A binder for this DUF721 domain-containing protein from a Bacteroidota bacterium must cover a largely helical surface on which methionine, leucine and isoleucine lie among lysines and glutamates. The chemical problem is to bury the nonpolar side chains while leaving their charged neighbours solvated or paired. Nothing here was measured: all structures and effects are computational predictions.

Target: MKKGNQKTLGDAIEEYLKAFRLDGKLAETRAISSWEKLMGPAISKHTKSIYIKNKTLYISFDSAVLRKELSFAKDKIKSMLNKEAGIEVITEVFLS

Starting nanobody (VHH): EVQLVESGGGLVQAGGSLRLSCVASGIDFEDAILAWYRQPPGNERDWVATILVSLTYYADSVKGRFTVSRDNAKNTLYLQMNSLEPEDTATYYCWDMDEYIWGQGTLVTVSS

Modelled complex:
Amino acid sequence: MKKGNQKTLGDAIEEYLKAFRLDGKLAETRAISSWEKLMGPAISKHTKSIYIKNKTLYISFDSAVLRKELSFAKDKIKSMLNKEAGIEVITEVFLS
Amino acid sequence: EVQLVESGGGLVQAGGSLRLSCVASGIDFEDAILAWYRQPPGNERDWVATILVSLTYYADSVKGRFTVSRDNAKNTLYLQMNSLEPEDTATYYCWDMDEYIWGQGTLVTVSS
């Protein structure tokens, strides 16, 4: 109740962060950064490139076995990264 | 409803061992990509290990001491922790990429 009557510094910071969270360019950056954070440095080491263009996520790997295992998880990768982004920044996933 | 429940944490002496369990419900466990993370007191959550269908990757700090495994019949992910050090003290979380869900955590305290 006291939060509803008075905006604290914490409330103002949260509102500011929420607005940044919805910025499309920042959201794409959050999605890309989440790949390394969630998959860990070992898998990230095998990721040659990762970027978003026209709502398509492009990821390339230097491990054929890893690429094959992740090729069955494209929808999961998309969902995971969009949740980290806070908005839909990816509609397609292309693995190479 | 998707849920992950970690257990097996506790107090252990340095050099000791613990096995953590993460029981999953509501997911297609056999094909899930699963991970262990840990959050030391007052710090950010750190990646520990990821297990895919045929591949497993470990953080350098735990290689050779920790082993991840899964039992698909029990929908359970395990973390076998050997040669524990005080620096391994943390709340341990399991994570499921399929549903993008975290467990509630289990505390591991390693005393010197």

Numbering is sequential along each chain and follows no antibody scheme. Initially, the binder's CDR2 lies against target E69 and I43, its CDR3 covers target L38, K76 and M80, and framework residues Y37 and W47 meet the target stretch from K37 to A42. Every substitution is made in the binder, on the best design so far (the parent).

V53T, in CDR2, is predicted to destabilize the complex. Threonine keeps valine's backbone hydrogen bond to target E69, so the contacts do not explain the loss.

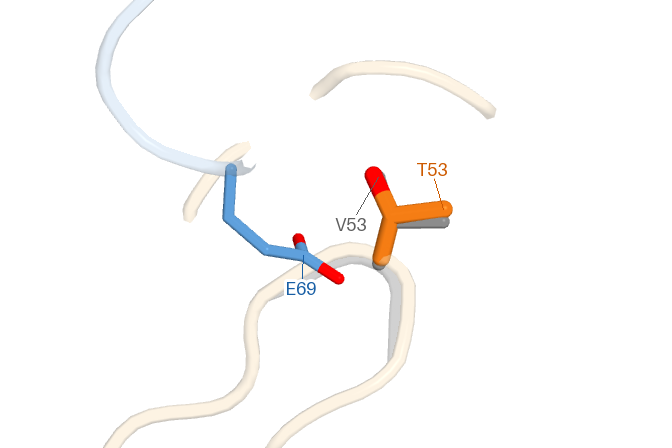
V53T near target E69, with the old side chain gray, the new one orange and target residues blue. Only one of the repeated predictions is pictured each time, with dashes for its possible hydrogen bonds; the discussion ignores those that don't recur across predictions.

The V53H design is predicted to bind more weakly. Histidine hydrogen-bonds to target E69 through its side chain, replacing the backbone bond, and binder S54 loses its bonds to E69. The ring may disturb the loop's alignment with that glutamate.

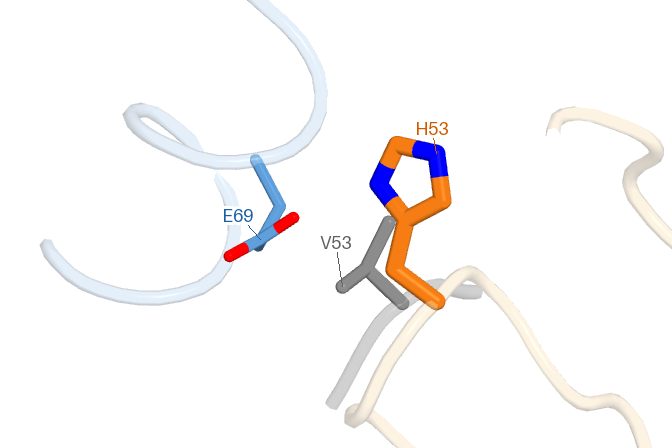
V53H beside target E69.

With L52V, also in CDR2, the complex is predicted to be greatly destabilized. Leucine rests against target E69 and L70, whereas the valine design cannot be placed reliably. A shorter, β-branched side chain may be unable to fill this space.

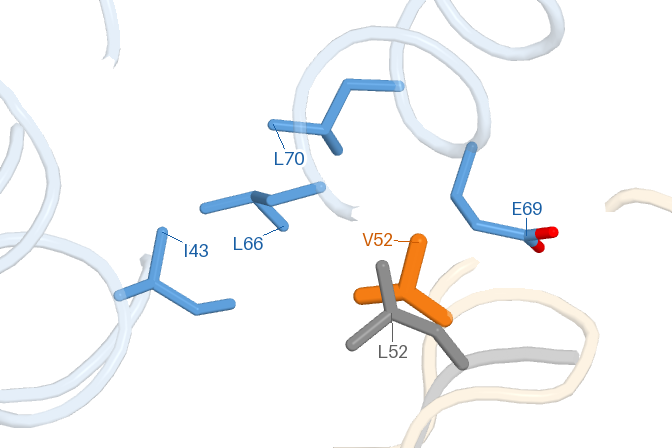
L52V among target I43, L66, E69 and L70.

Together, L52M and V53N are predicted to weaken binding. Methionine retains target L70 but exchanges E69 for L66. Asparagine contacts E69 with a side-chain hydrogen bond, while the backbone bond and those of binder S54 disappear. The resemblance to V53H suggests a disturbed loop, although neither substitution is isolated.

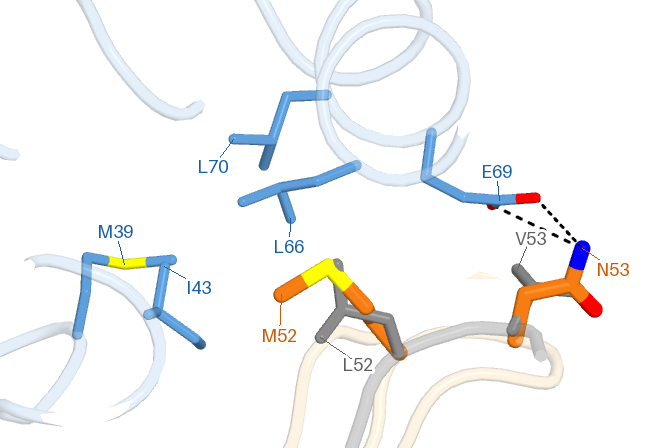
L52M and V53N with target M39, I43, L66, E69 and L70.

Combining V53Y with D98L, in CDR3, is predicted to destabilize the complex. Tyrosine lies against target E69 without the backbone bond, and leucine, like aspartate, touches target K76. The binder shifts, separating its Y37 from the backbone of target K37 and L38, and its W47 from target G40. Either substitution could be responsible.

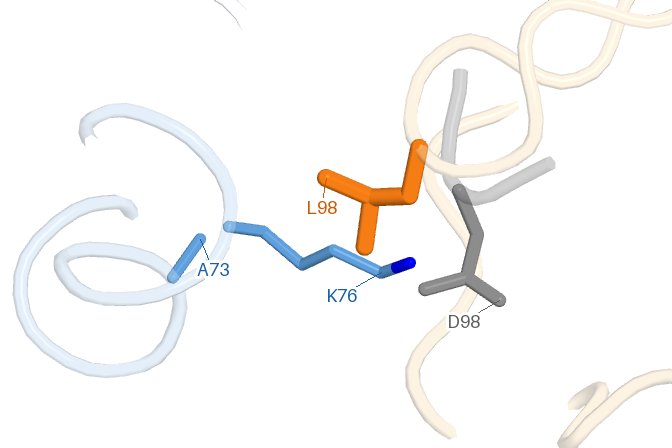
D98L near target A73 and K76, with the old binder overlaid on the new pose.

The CDR2 pair T50M and Y57L is predicted to stabilize the complex. Threonine touched target I43; the longer methionine reaches target M39. Leucine preserves tyrosine's contacts with target A42 and I43 but gives up H46. Binder I33 gains target K76, while L52 and L55 lose target L70 and L66, respectively. Flexible and compact nonpolar side chains may together fit this hydrophobic patch better. This design becomes the parent.

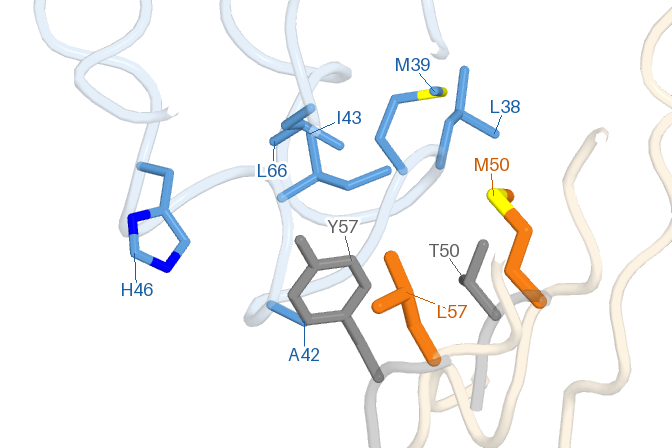
T50M and Y57L with target L38, M39, A42, I43, H46 and L66.

Much weaker binding is predicted for A32L, in CDR1, with Y100L, in CDR3. Alanine grazed target K76, but leucine finds no lasting partner. At position 100, leucine keeps target M80 and K83 while losing L38 and the hydrogen bond to E84, which its side chain cannot form. Binder M97 gains target I77. The lost bond may matter, but so may the bulk at 32.

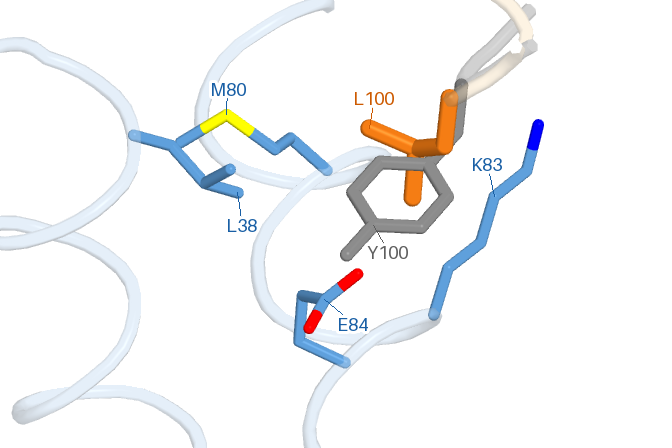
Y100L with target L38, M80, K83 and E84.

D31Q, in CDR1, and W95M, in CDR3, are together predicted to destabilize the complex severely. In the parent, the backbone of D31 bonds to target K76, and W95 spans target L38 and M80. No dependable binding arrangement emerges for the new design. Removing the broad indole is a plausible cause, though D31Q may contribute.

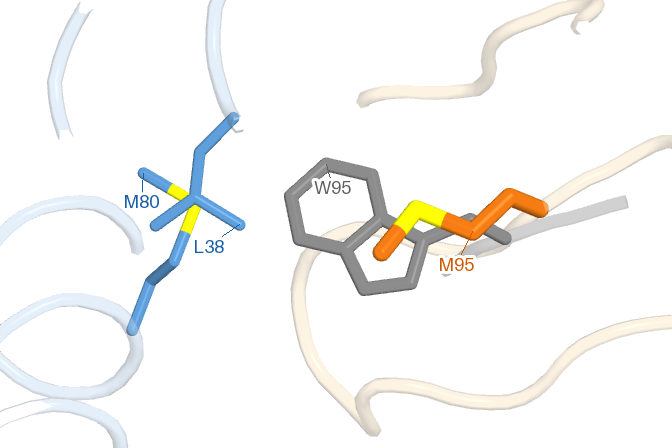
W95M with target L38 and M80.

A design carrying the reversion M50T and the CDR3 substitution M97F is predicted to bind far more weakly. Threonine only brushes target M39, and phenylalanine keeps target M39 and M80 but loses K76. Binder W47 and W95 lose target M39 and M80, respectively. The shorter threonine, the rigid ring, or both may loosen the hydrophobic core.

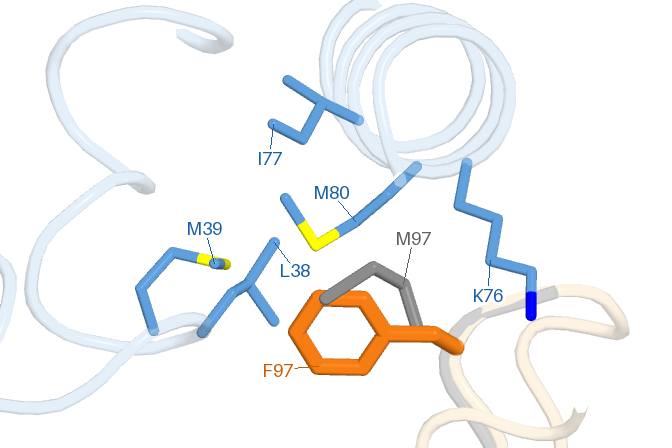
M97F among target L38, M39, K76, I77 and M80.

A32Y with V53T is predicted to destabilize the complex. Threonine preserves the backbone bond to target E69, but tyrosine makes no persistent contact in place of alanine's light touch on K76. Binder M97 gains target I77, while I33 loses target K76, Y100 loses L38, and E99 loses its backbone bond to K83.

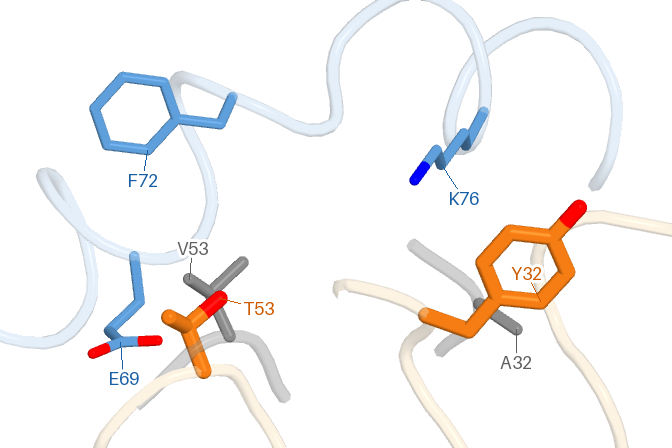
V53T and A32Y with target E69, F72 and K76.

V53T alone, on the present parent, is predicted to leave binding essentially unchanged and is not retained. The backbone bond to target E69 persists. Its earlier cost thus appears to depend on context, and A32Y is the likelier liability in the preceding design.

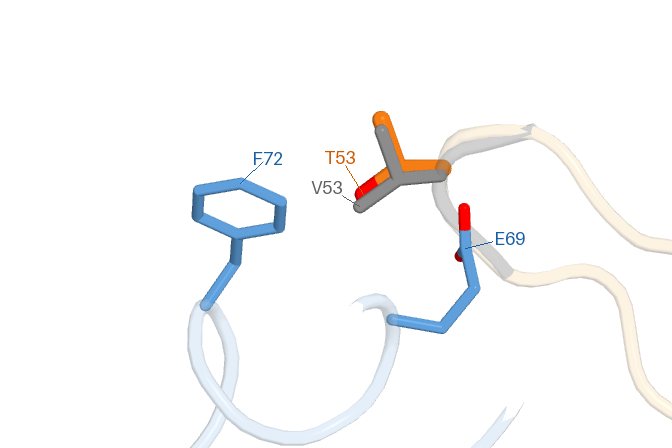
V53T with target E69 and F72.

For A32P, the prediction is weaker binding. Proline skims target K76 much as alanine does, and binder M97 gains target I77. These contacts offer no explanation, but every replacement tried here is larger than alanine and may perturb CDR1.

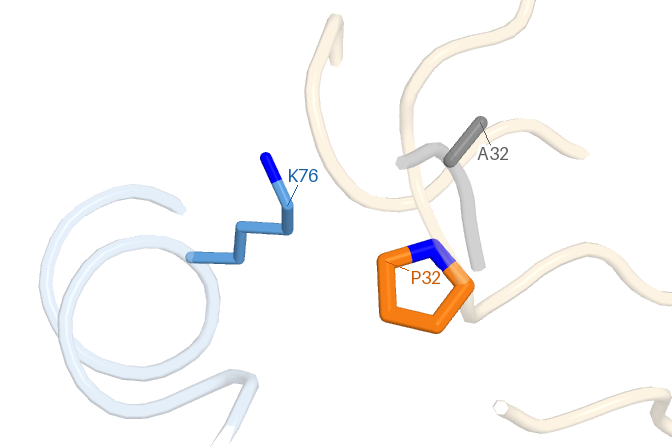
A32P near target K76, with the old binder overlaid on the new pose.

The design combining V53T and Y100S is predicted to bind more tightly. Threonine keeps the backbone bond to target E69. Serine gives up tyrosine's contacts with target L38 and K83, but retains M80 and the hydrogen bond to E84. Binder W102 now reaches target L38, and D98 gains a backbone bond to target S79 while losing a salt bridge to K76. Binder Y37 loses its bond to target K37. Because V53T alone is neutral on this parent, Y100S probably drives the gain, perhaps by keeping a hydroxyl while making room for W102. Both substitutions are carried forward.

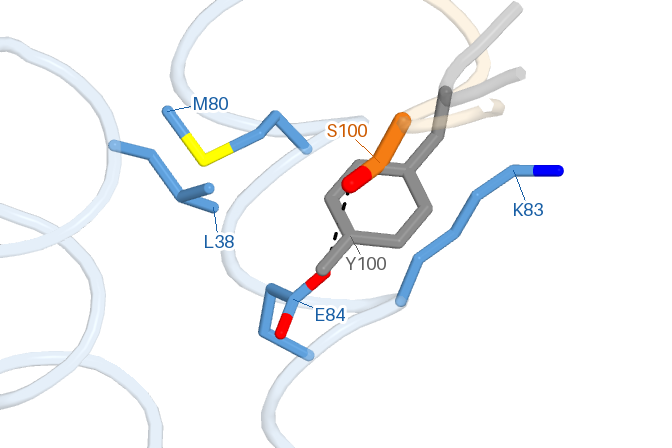
Y100S with target L38, M80, K83 and E84.

S54A, in CDR2, is predicted to destabilize the complex. The backbone bond to target E69 survives, but the side-chain bond is lost with the hydroxyl. That loss apparently outweighs a new contact between binder L55 and target V65 and the restored salt bridge from D98 to target K76.

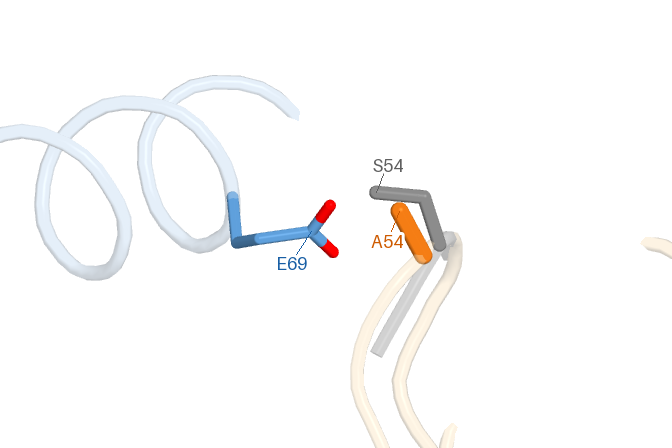
S54A beside target E69.

Tighter binding is predicted for D98E. Like aspartate, glutamate lies against target K76 and forms a backbone bond to S79. The extra methylene may position the charge more comfortably, but the unchanged contacts leave the cause open. This design becomes the parent.

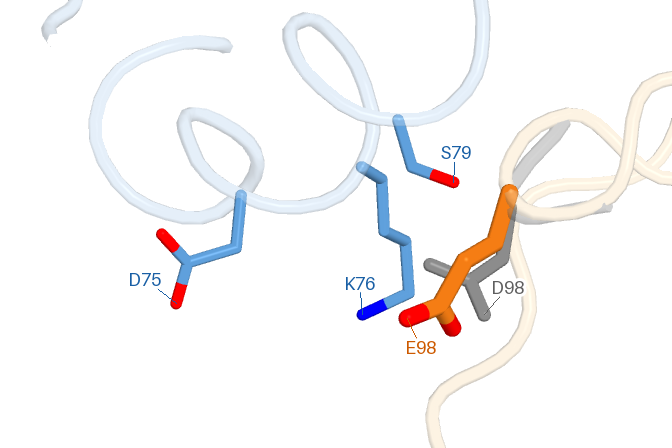
D98E with target D75, K76 and S79.

T53I is predicted to have little effect on stability, and threonine stays. Isoleucine keeps the backbone bond to target E69 but loses a contact with F72, while binder M97 gains target I77. Threonine's hydroxyl therefore seems dispensable.

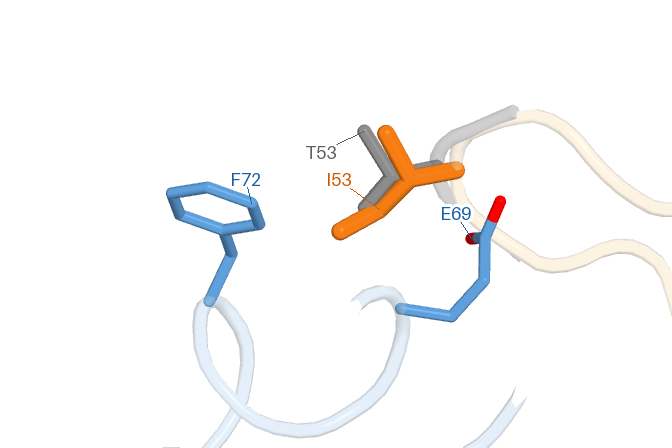
T53I with target E69 and F72.

The best design carries T50M, V53T, Y57L, D98E and Y100S. It is predicted to bind much more tightly than the starting nanobody, with a confidently modelled interface.

Final sequence: EVQLVESGGGLVQAGGSLRLSCVASGIDFEDAILAWYRQPPGNERDWVAMILTSLTLYADSVKGRFTVSRDNAKNTLYLQMNSLEPEDTATYYCWDMEESIWGQGTLVTVSS

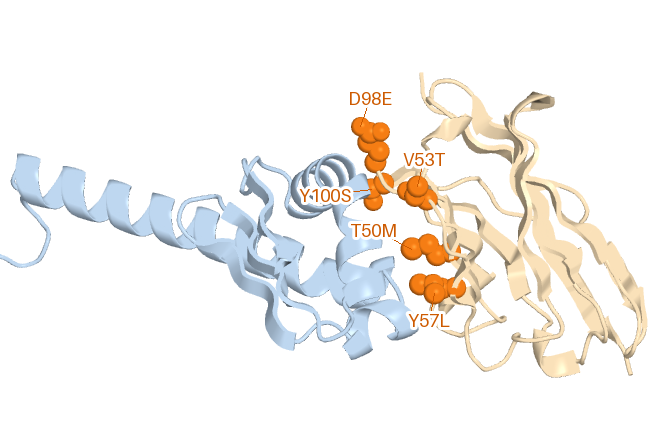
The final complex, with the target pale blue, the binder pale orange and side chains that differ from the start as orange spheres.

The predictions favor a nonpolar core over target L38, M39, I43 and M80, formed by binder W95, M97, M50 and L57 and flanked by Y37, W47 and W102. The evidence for the first four comes from paired substitutions. At target E69, they favor leucine at binder position 52, a β-branched residue at 53 that preserves the backbone bond, and a serine hydroxyl at 54. Along the target helix from K76 to E84, they favor glutamate at binder position 98 and a small hydrogen-bond donor at 100, with binder E99 paired to target K83. They disfavor shortening L52, placing histidine, asparagine or tyrosine at 53, enlarging A32, and removing the hydroxyls that bond to target E69 and E84.